A phenylalanine next to a methionine, on a surface loop, is the most distinctive residue of this site on a thioredoxin-dependent peroxiredoxin from Ignavibacteria. The starting design is a helical minibinder of 93 residues. All structures and outcomes here are computed, not measured.

Target sequence: MKIGTHVENFQLKDQFNNKFDLYENLDHDVLLVFYPKDNSPVCTKQLVDYSLNQKELGKFGIRIVGVNIEPVDSHSSFCENNKIDFPVLSDPEKNVSKYFEAINLLGNNKRKLVLVGKDKTIKFERLTLPMFFVDTRQLLDDLRKTQLI

Starting binder: NKLVKKLKKIIKEAVYFPKLREKFSDLYEAEKKGDMERAEKLEANFFGYLYGFFAGYGVSIKDIKKLSEEEWEKLQLELVENMIEEIEKLKNQ

Predicted starting complex, target first:
Amino acid sequence: MKIGTHVENFQLKDQFNNKFDLYENLDHDVLLVFYPKDNSPVCTKQLVDYSLNQKELGKFGIRIVGVNIEPVDSHSSFCENNKIDFPVLSDPEKNVSKYFEAINLLGNNKRKLVLVGKDKTIKFERLTLPMFFVDTRQLLDDLRKTQLI
Amino acid sequence: NKLVKKLKKIIKEAVYFPKLREKFSDLYEAEKKGDMERAEKLEANFFGYLYGFFAGYGVSIKDIKKLSEEEWEKLQLELVENMIEEIEKLKNQ
Repeated sequence: MKIGTHVENFQLKDQFNNKFDLYENLDHDVLLVFYPKDNSPVCTKQLVDYSLNQKELGKFGIRIVGVNIEPVDSHSSFCENNKIDFPVLSDPEKNVSKYFEAINLLGNNKRKLVLVGKDKTIKFERLTLPMFFVDTRQLLDDLRKTQLI
Repeated sequence: NKLVKKLKKIIKEAVYFPKLREKFSDLYEAEKKGDMERAEKLEANFFGYLYGFFAGYGVSIKDIKKLSEEEWEKLQLELVENMIEEIEKLKNQ
């Protein structure tokens, strides 16, 4: 998506089956973390890294939210087993993932970061191949280079 | 698993082969720039060289397909991390 594009609202269920409403959570910038599959080694390493570094991202007004197409009970198990303590949203109908261009031709999630600003616009996006991920250190460097933090 | 143990050893050796490092470095640079069309082509090229490297140790594509998706992804993660570490070390010399 183009930087500066207006982001439409959405509602999805988190790993506790609670409603997450994007606009209600834009009192901070929201980093949407689209990822292919619960419990994969790459996805686990990525999301654990973000969970361990949440406090540092929070200093820049950024909250982390994971998204993939798997059901709530998969996310519940994944987050509990790995101590992932930010919301992880279930998008089984793929509407949100398609909107953010985070679904591949086979109908699975891409690995994609989308930063939605408090003003409801796209601030940053980064797509990677499935075997790569951007860790928190790289993310902060990228955000500094683009003067977002 | 004997195949997993064998591949872990092979993957540790991969960073010492200049052609593999070169192909990975090209892929990694395209990936960092977000040039995804180029990165996808370079990924296919890198895996072509990697499978040739595995064949030198007697490991075929059929052998790789016997791994679970999780086992193969874990080995790929280890390979990627080892390659990035070595490339960054060489840049700092």

Every substitution is made in the binder, on the current lead.

Trial 1. Binder Glu31 pairs with target Arg126, touches Thr128, Leu129 and Phe132, and hydrogen-bonds to the Leu129 backbone. Binder Lys74 rests on target Pro41. Would glutamate 31 to aspartate, with lysine 74 to leucine, make the binder better?

Prediction: Probably, yes, by a large margin, and this becomes the current lead. Asp31 gives up Arg126 but keeps Thr128, Phe132 and the backbone bond, while Leu74 stays on Pro41. Binder Tyr28, Ala39 and Glu43 gain contacts with the target loop. A shorter acid may seat that loop better, or leucine may suit the nonpolar proline ring.

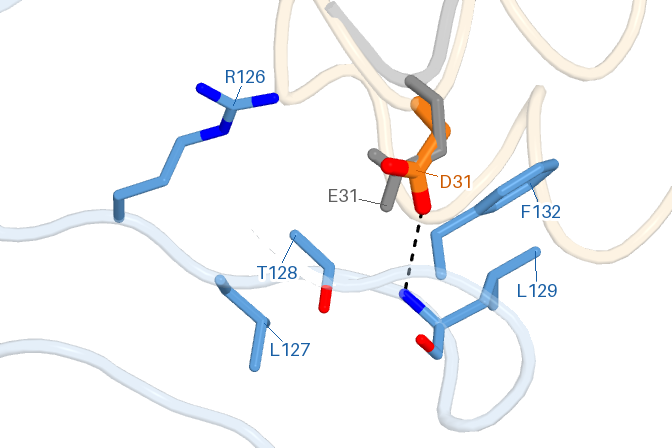
Glutamate 31 to aspartate near target Arg126, Leu129 and Phe132, with the old side chain gray, the new one orange and target residues blue. These views use one predicted model apiece and draw its polar contacts as dashes; a bond that most other predictions lack is treated as absent in the text.

Trial 2. In helix 2, binder Pro18 has no lasting target contact and Lys32 grazes target Arg126. Is proline 18 to glutamate, with lysine 32 to arginine, a gain, a loss or neutral?

Prediction: Neutral, so neither is kept. Glu18 finds no partner and Arg32 lies near the like-charged target Lys145, which apparently costs little.

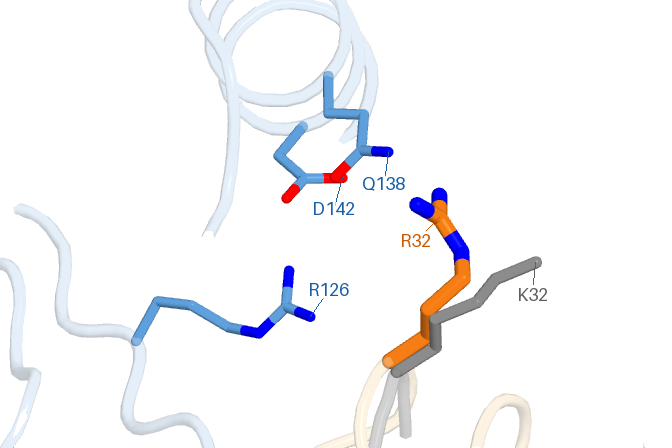
Lysine 32 to arginine, with target Arg126, Gln138 and Asp142.

Trial 3. In helix 3, binder Glu43 lies against target Leu129 and Met131, and Phe47 against Met131. Is a colleague right to expect poorer binding from glutamate 43 to methionine with phenylalanine 47 to aspartate?

Prediction: Yes, binding looks weaker. Met43 touches only Met131, and Asp47 leaves the interface. A small, charged side chain probably cannot cover methionine as an aromatic ring does.

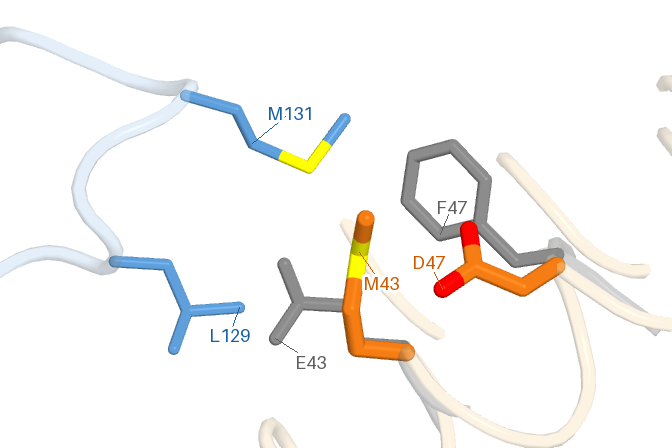
Glutamate 43 to methionine and phenylalanine 47 to aspartate, with target Leu129 and Met131.

Trial 4. Binder Met36 covers target Leu127 and Thr128, Ala39 meets Leu129, and Glu43 spans Leu129 and Met131. Do methionine 36 to isoleucine, alanine 39 to lysine and glutamate 43 to phenylalanine loosen the binder's hold?

Prediction: Yes, greatly. No reliable bound arrangement emerges, so new contacts cannot be read. Extra bulk around target Leu129 is one possible cause.

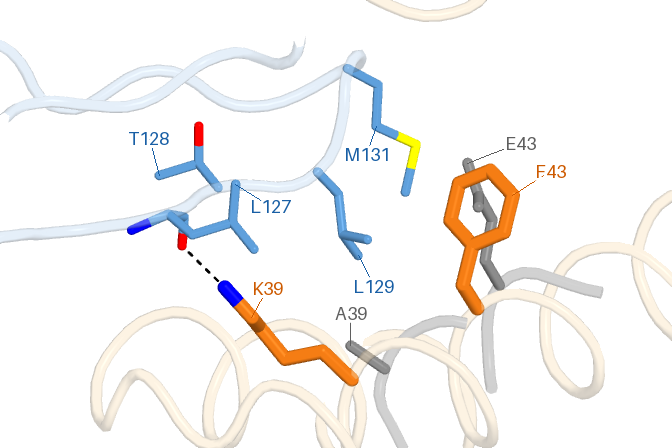
Glutamate 43 to phenylalanine and alanine 39 to lysine, with target Leu127, Thr128, Leu129 and Met131.

Trial 5. Binder Leu27 touches target Met131 and Phe132, while Glu73, in helix 5, touches Pro41. Would leucine 27 to isoleucine, with glutamate 73 to lysine, disrupt binding?

Prediction: Yes, severely. Both new residues keep those contacts, but binder Phe47 loses target Met131, and binder Glu69 loses its salt bridge to target Lys37. Adding positive charge near that lysine may be responsible.

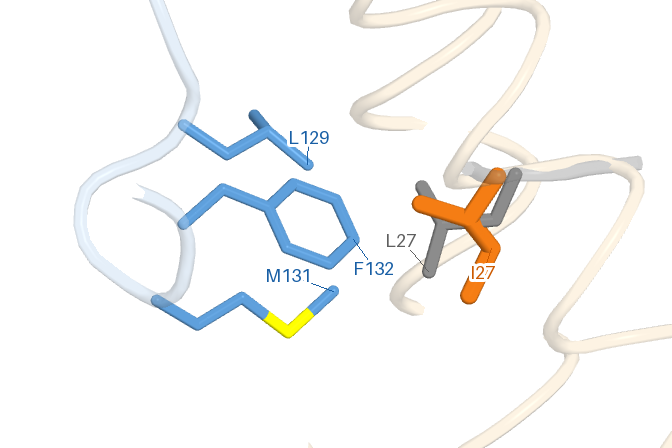
Leucine 27 to isoleucine, with target Leu129, Met131 and Phe132.

Trial 6. Binder Lys32 brushes target Arg126, and Met36 lies over Leu127 and Thr128. Would lysine 32 to isoleucine, with methionine 36 to glutamate, improve the binder?

Prediction: Probably not; it looks worse. Ile32 remains peripheral. Glu36 keeps Leu127 and forms a salt bridge with target Lys110, but loses Thr128. The charge pair may not repay the lost nonpolar cover.

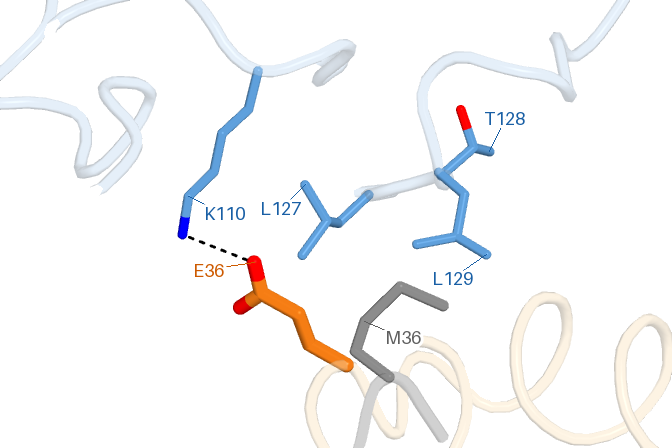
Methionine 36 to glutamate, with target Lys110, Leu127, Thr128 and Leu129.

Trial 7. Binder Asp31 bonds to the target's Leu129 backbone, and Leu77 contacts target Pro41, Val42 and Lys45. Should aspartate 31 to lysine, with leucine 77 to methionine, count as gain, loss or neutral?

Prediction: A large loss, with no dependable model of the complex. Lysine's side chain cannot accept a hydrogen bond and brings positive charge toward target Arg126. That makes it the likelier cause, though Met77 may contribute.

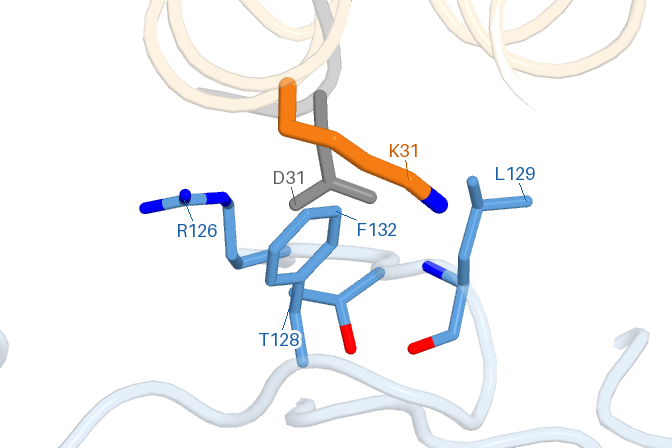
Aspartate 31 to lysine, overlaid on the earlier pose, with target Arg126, Thr128, Leu129 and Phe132.

Trial 8. Binder Phe24 meets target Phe132, and Glu69 pairs with target Lys37. Is it true that phenylalanine 24 to leucine, with glutamate 69 to lysine, weakens predicted binding?

Prediction: Yes. Leu24 still reaches Phe132, but Lys69 has no steady partner. The broken salt bridge is a plausible reason, as is the missing aromatic ring.

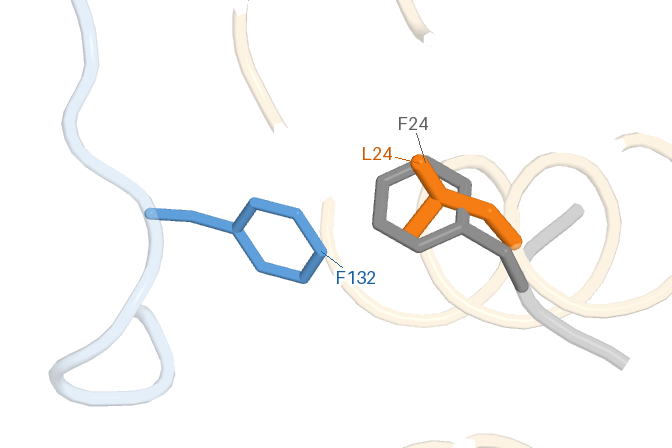
Phenylalanine 24 to leucine, with target Phe132.

Trial 9. Binder Leu27, Tyr28 and Phe47 together cover target Met131 and Phe132. Do leucine 27 to arginine, tyrosine 28 to asparagine and phenylalanine 47 to isoleucine reduce the hold?

Prediction: Yes, sharply, and the binder's placement becomes uncertain. Two aromatic rings vanish and a charge arrives, probably a poor match for two hydrophobic target side chains.

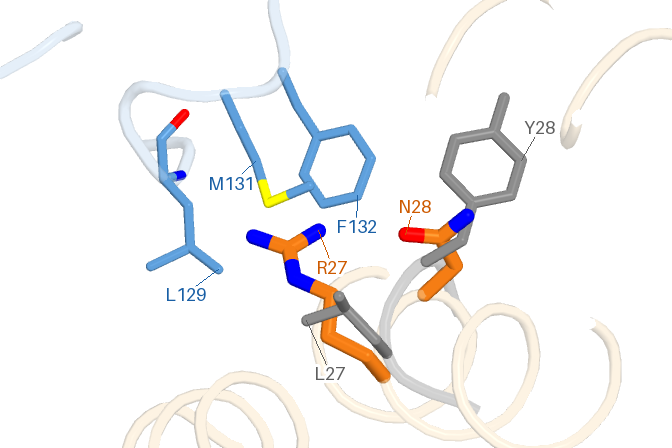
Leucine 27 to arginine and tyrosine 28 to asparagine, overlaid on the earlier pose, with target Leu129, Met131 and Phe132.

Trial 10. Binder Tyr28 and Asp31 both touch target Phe132, and Leu74 sits on Pro41. Would tyrosine 28 to glutamine, aspartate 31 to glutamate and leucine 74 to glutamine disturb binding?

Prediction: Yes, greatly. Gln28 leaves Phe132, and binder Leu27 loses target Met131. Glu31 retains the Leu129 backbone bond, and Gln74 stays on Pro41. The result fits trial 1, since both of its substitutions are replaced, but losing the tyrosine could matter as much.

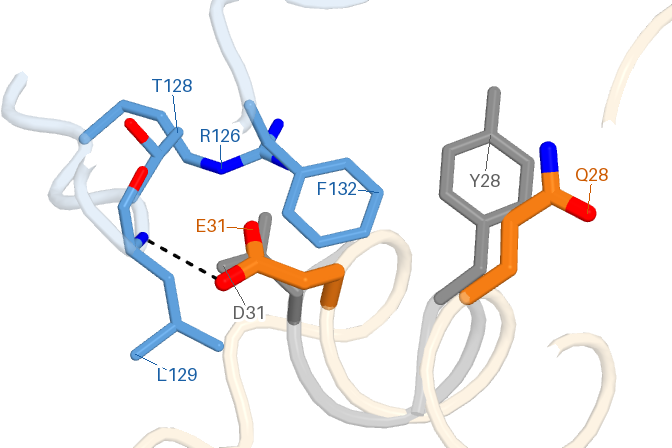
Aspartate 31 to glutamate and tyrosine 28 to glutamine, with target Arg126, Thr128, Leu129 and Phe132.

Trial 11. Binder Leu27 contacts target Met131 and Phe132, while Glu73 and Leu77 flank target Pro41. Would leucine 27 to glutamine, glutamate 73 to aspartate and leucine 77 to glutamate make a better binder?

Prediction: Probably not; it looks far worse, and no convincing complex forms. Replacing both leucines with polar residues likely weakens both hydrophobic patches at once.

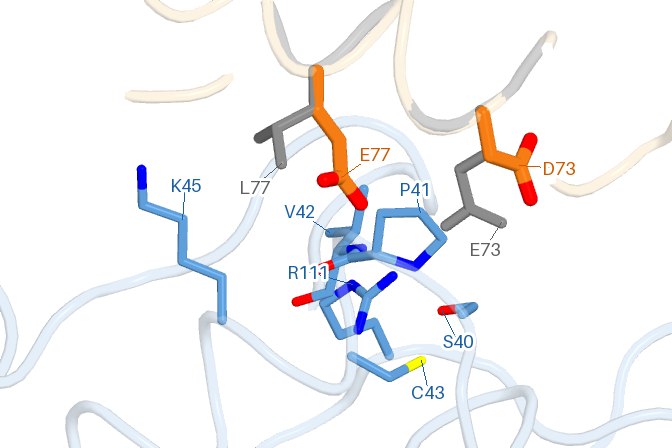
Glutamate 73 to aspartate and leucine 77 to glutamate, overlaid on the earlier pose, with target Pro41, Val42, Lys45 and Arg111.

Trial 12. Binder Lys32 skims target Arg126, Glu73 touches Pro41, and Glu81 pairs with Lys45. Gain, loss or neutral for lysine 32 to isoleucine, glutamate 73 to aspartate and glutamate 81 to lysine?

Prediction: A large loss. Ile32 and Asp73 keep much the same contacts, but Lys81 parts from target Lys45. Turning attraction into repulsion there is the simplest explanation, though it is not tested alone.

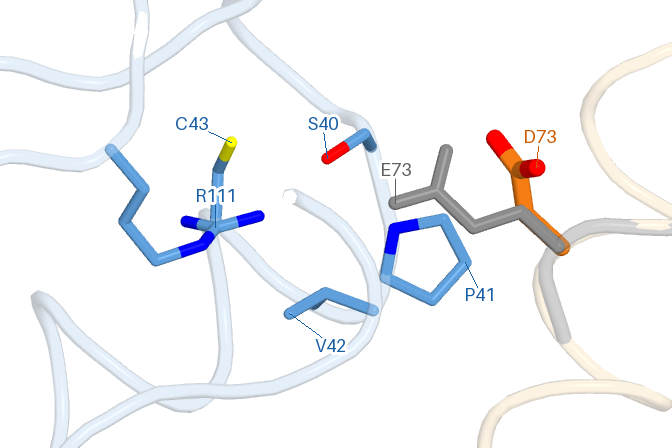
Glutamate 73 to aspartate, with target Ser40, Pro41, Val42 and Arg111.

Trial 13. Binder Val15, in helix 1, has no steady target contact, Lys32 grazes target Arg126, and Glu70 grazes Pro41. Is a colleague right to expect poorer binding from valine 15 to proline, lysine 32 to arginine and glutamate 70 to arginine?

Prediction: No, binding looks stronger, and all three pass into the current lead. Arg32 hydrogen-bonds to target Gln138 and Arg70 to the target's Asn39 backbone, while binder Glu73 gains a salt bridge with target Lys37. Pro15 stays clear of the target. Arginine's long reach probably suits the rim, but Arg32 brought no gain in trial 2, so its companions seem to matter.

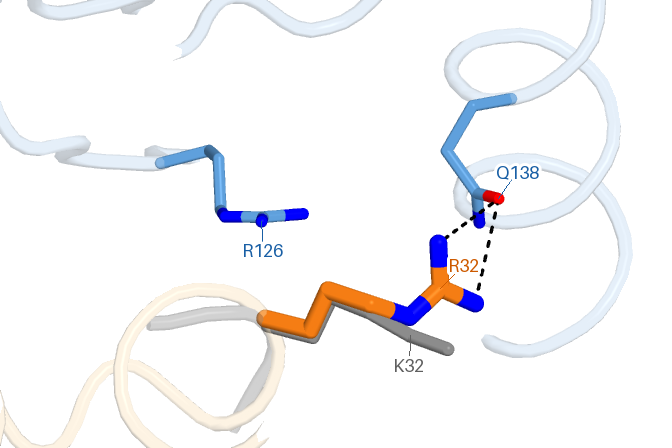
Lysine 32 to arginine, with target Arg126 and Gln138.

Trial 14. Binder Asp31 fits against target Thr128 and Phe132 and bonds to the Leu129 backbone, while Arg32 bonds to Gln138. Do aspartate 31 to tryptophan and arginine 32 to glutamine weaken the hold?

Prediction: Yes, greatly, leaving no trustworthy docking position. Tryptophan is probably too bulky here and cannot stand in for the acid as a hydrogen-bond acceptor.

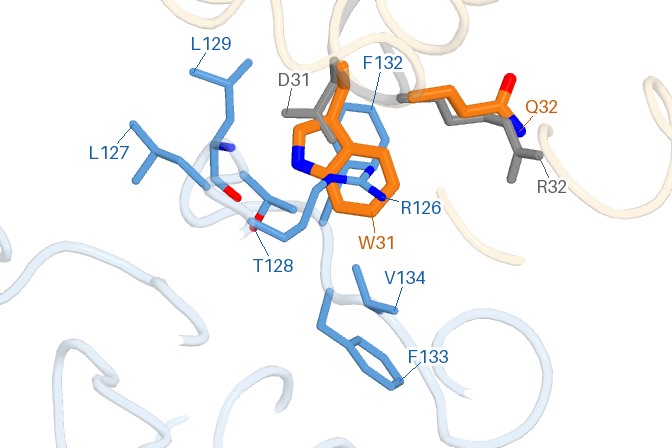
Aspartate 31 to tryptophan and arginine 32 to glutamine, overlaid on the earlier pose, with target Arg126, Thr128, Leu129 and Phe132.

Trial 15. Binder Leu27 touches target Met131 and Phe132, Arg32 bonds to Gln138, and Glu73 engages Lys37 and Pro41. Would leucine 27 to tryptophan, arginine 32 to threonine and glutamate 73 to glutamine disrupt binding?

Prediction: Yes, badly, and the bound geometry is unresolved. Tryptophan may crowd the loop, threonine is likely too short for Gln138, and glutamine cannot form a salt bridge.

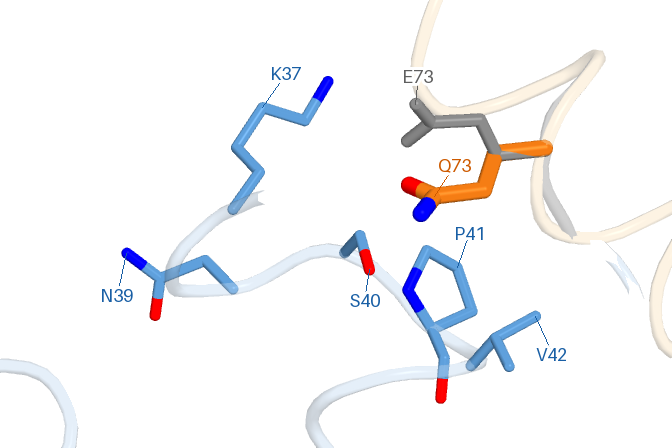
Glutamate 73 to glutamine, overlaid on the earlier pose, with target Lys37, Asn39 and Pro41.

Trial 16. Binder Ala39 and Glu43 touch target Leu129, Glu43 also meets Met131, and Leu77 lies on Pro41 and Lys45. Would alanine 39 to glycine, glutamate 43 to aspartate and leucine 77 to phenylalanine help?

Prediction: Probably not; it looks much worse. Phe77 adds target Val42, but Gly39 and Asp43 scarcely reach the loop. Both also favor helix less than the residues they replace, which may unsettle helix 3.

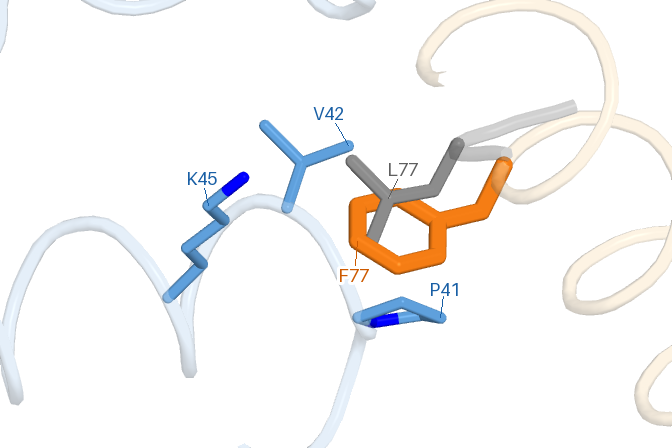
Leucine 77 to phenylalanine, with target Pro41, Val42 and Lys45.

Trial 17. Binder Leu27 covers target Met131 and Phe132, Glu40 brushes Leu129, and Glu69 pairs with Lys37. Are leucine 27 to isoleucine, glutamate 40 to glutamine and glutamate 69 to glycine a gain, a loss or neutral?

Prediction: A large loss, without a credible bound structure. Glycine removes the acid facing target Lys37 and may loosen helix 5. Ile27 also appears in the poor variant of trial 5, so it may share responsibility.

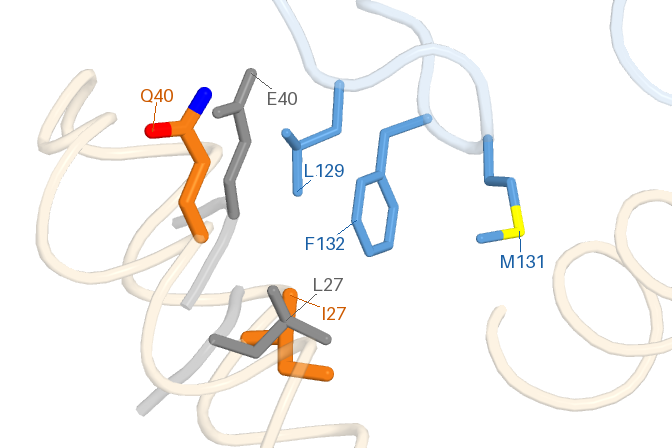
Leucine 27 to isoleucine and glutamate 40 to glutamine, with target Leu129, Met131 and Phe132.

The best design comes from trial 13 and carries Pro15, Asp31, Arg32, Arg70 and Leu74. It is predicted to bind far better than the start, with a confidently modelled interface.

Final binder: NKLVKKLKKIIKEAPYFPKLREKFSDLYEADRKGDMERAEKLEANFFGYLYGFFAGYGVSIKDIKKLSEREWELLQLELVENMIEEIEKLKNQ

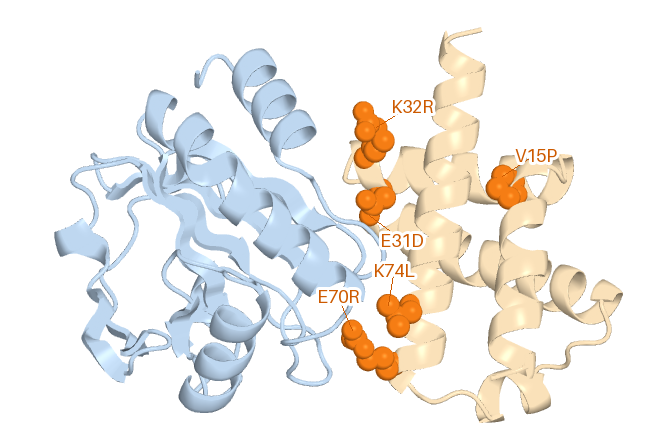
The final complex, with the target pale blue, the binder pale orange and side chains that differ from the start as orange spheres.

Because substitutions come in groups, preferences at single positions remain inferences. The predictions favor hydrophobic cover for target Met131 and Phe132 from binder Phe24, Leu27, Tyr28, Phe47 and Val80, with a short acid at position 31 bonding to the target's Leu129 backbone. Binder Met36, Ala39 and Glu43 fit along target Leu127 to Met131. At the second patch, they favor binder leucines 74 and 77 on target Pro41, acids at 69 and 73 for target Lys37, and an acid at 81 for target Lys45. Arginines at binder positions 32 and 70 can add hydrogen bonds at the rim. The changes to avoid are reversing those acids, making the hydrophobic contacts polar, adding bulk at 27 or 31, and shortening the side chains that meet target Leu129.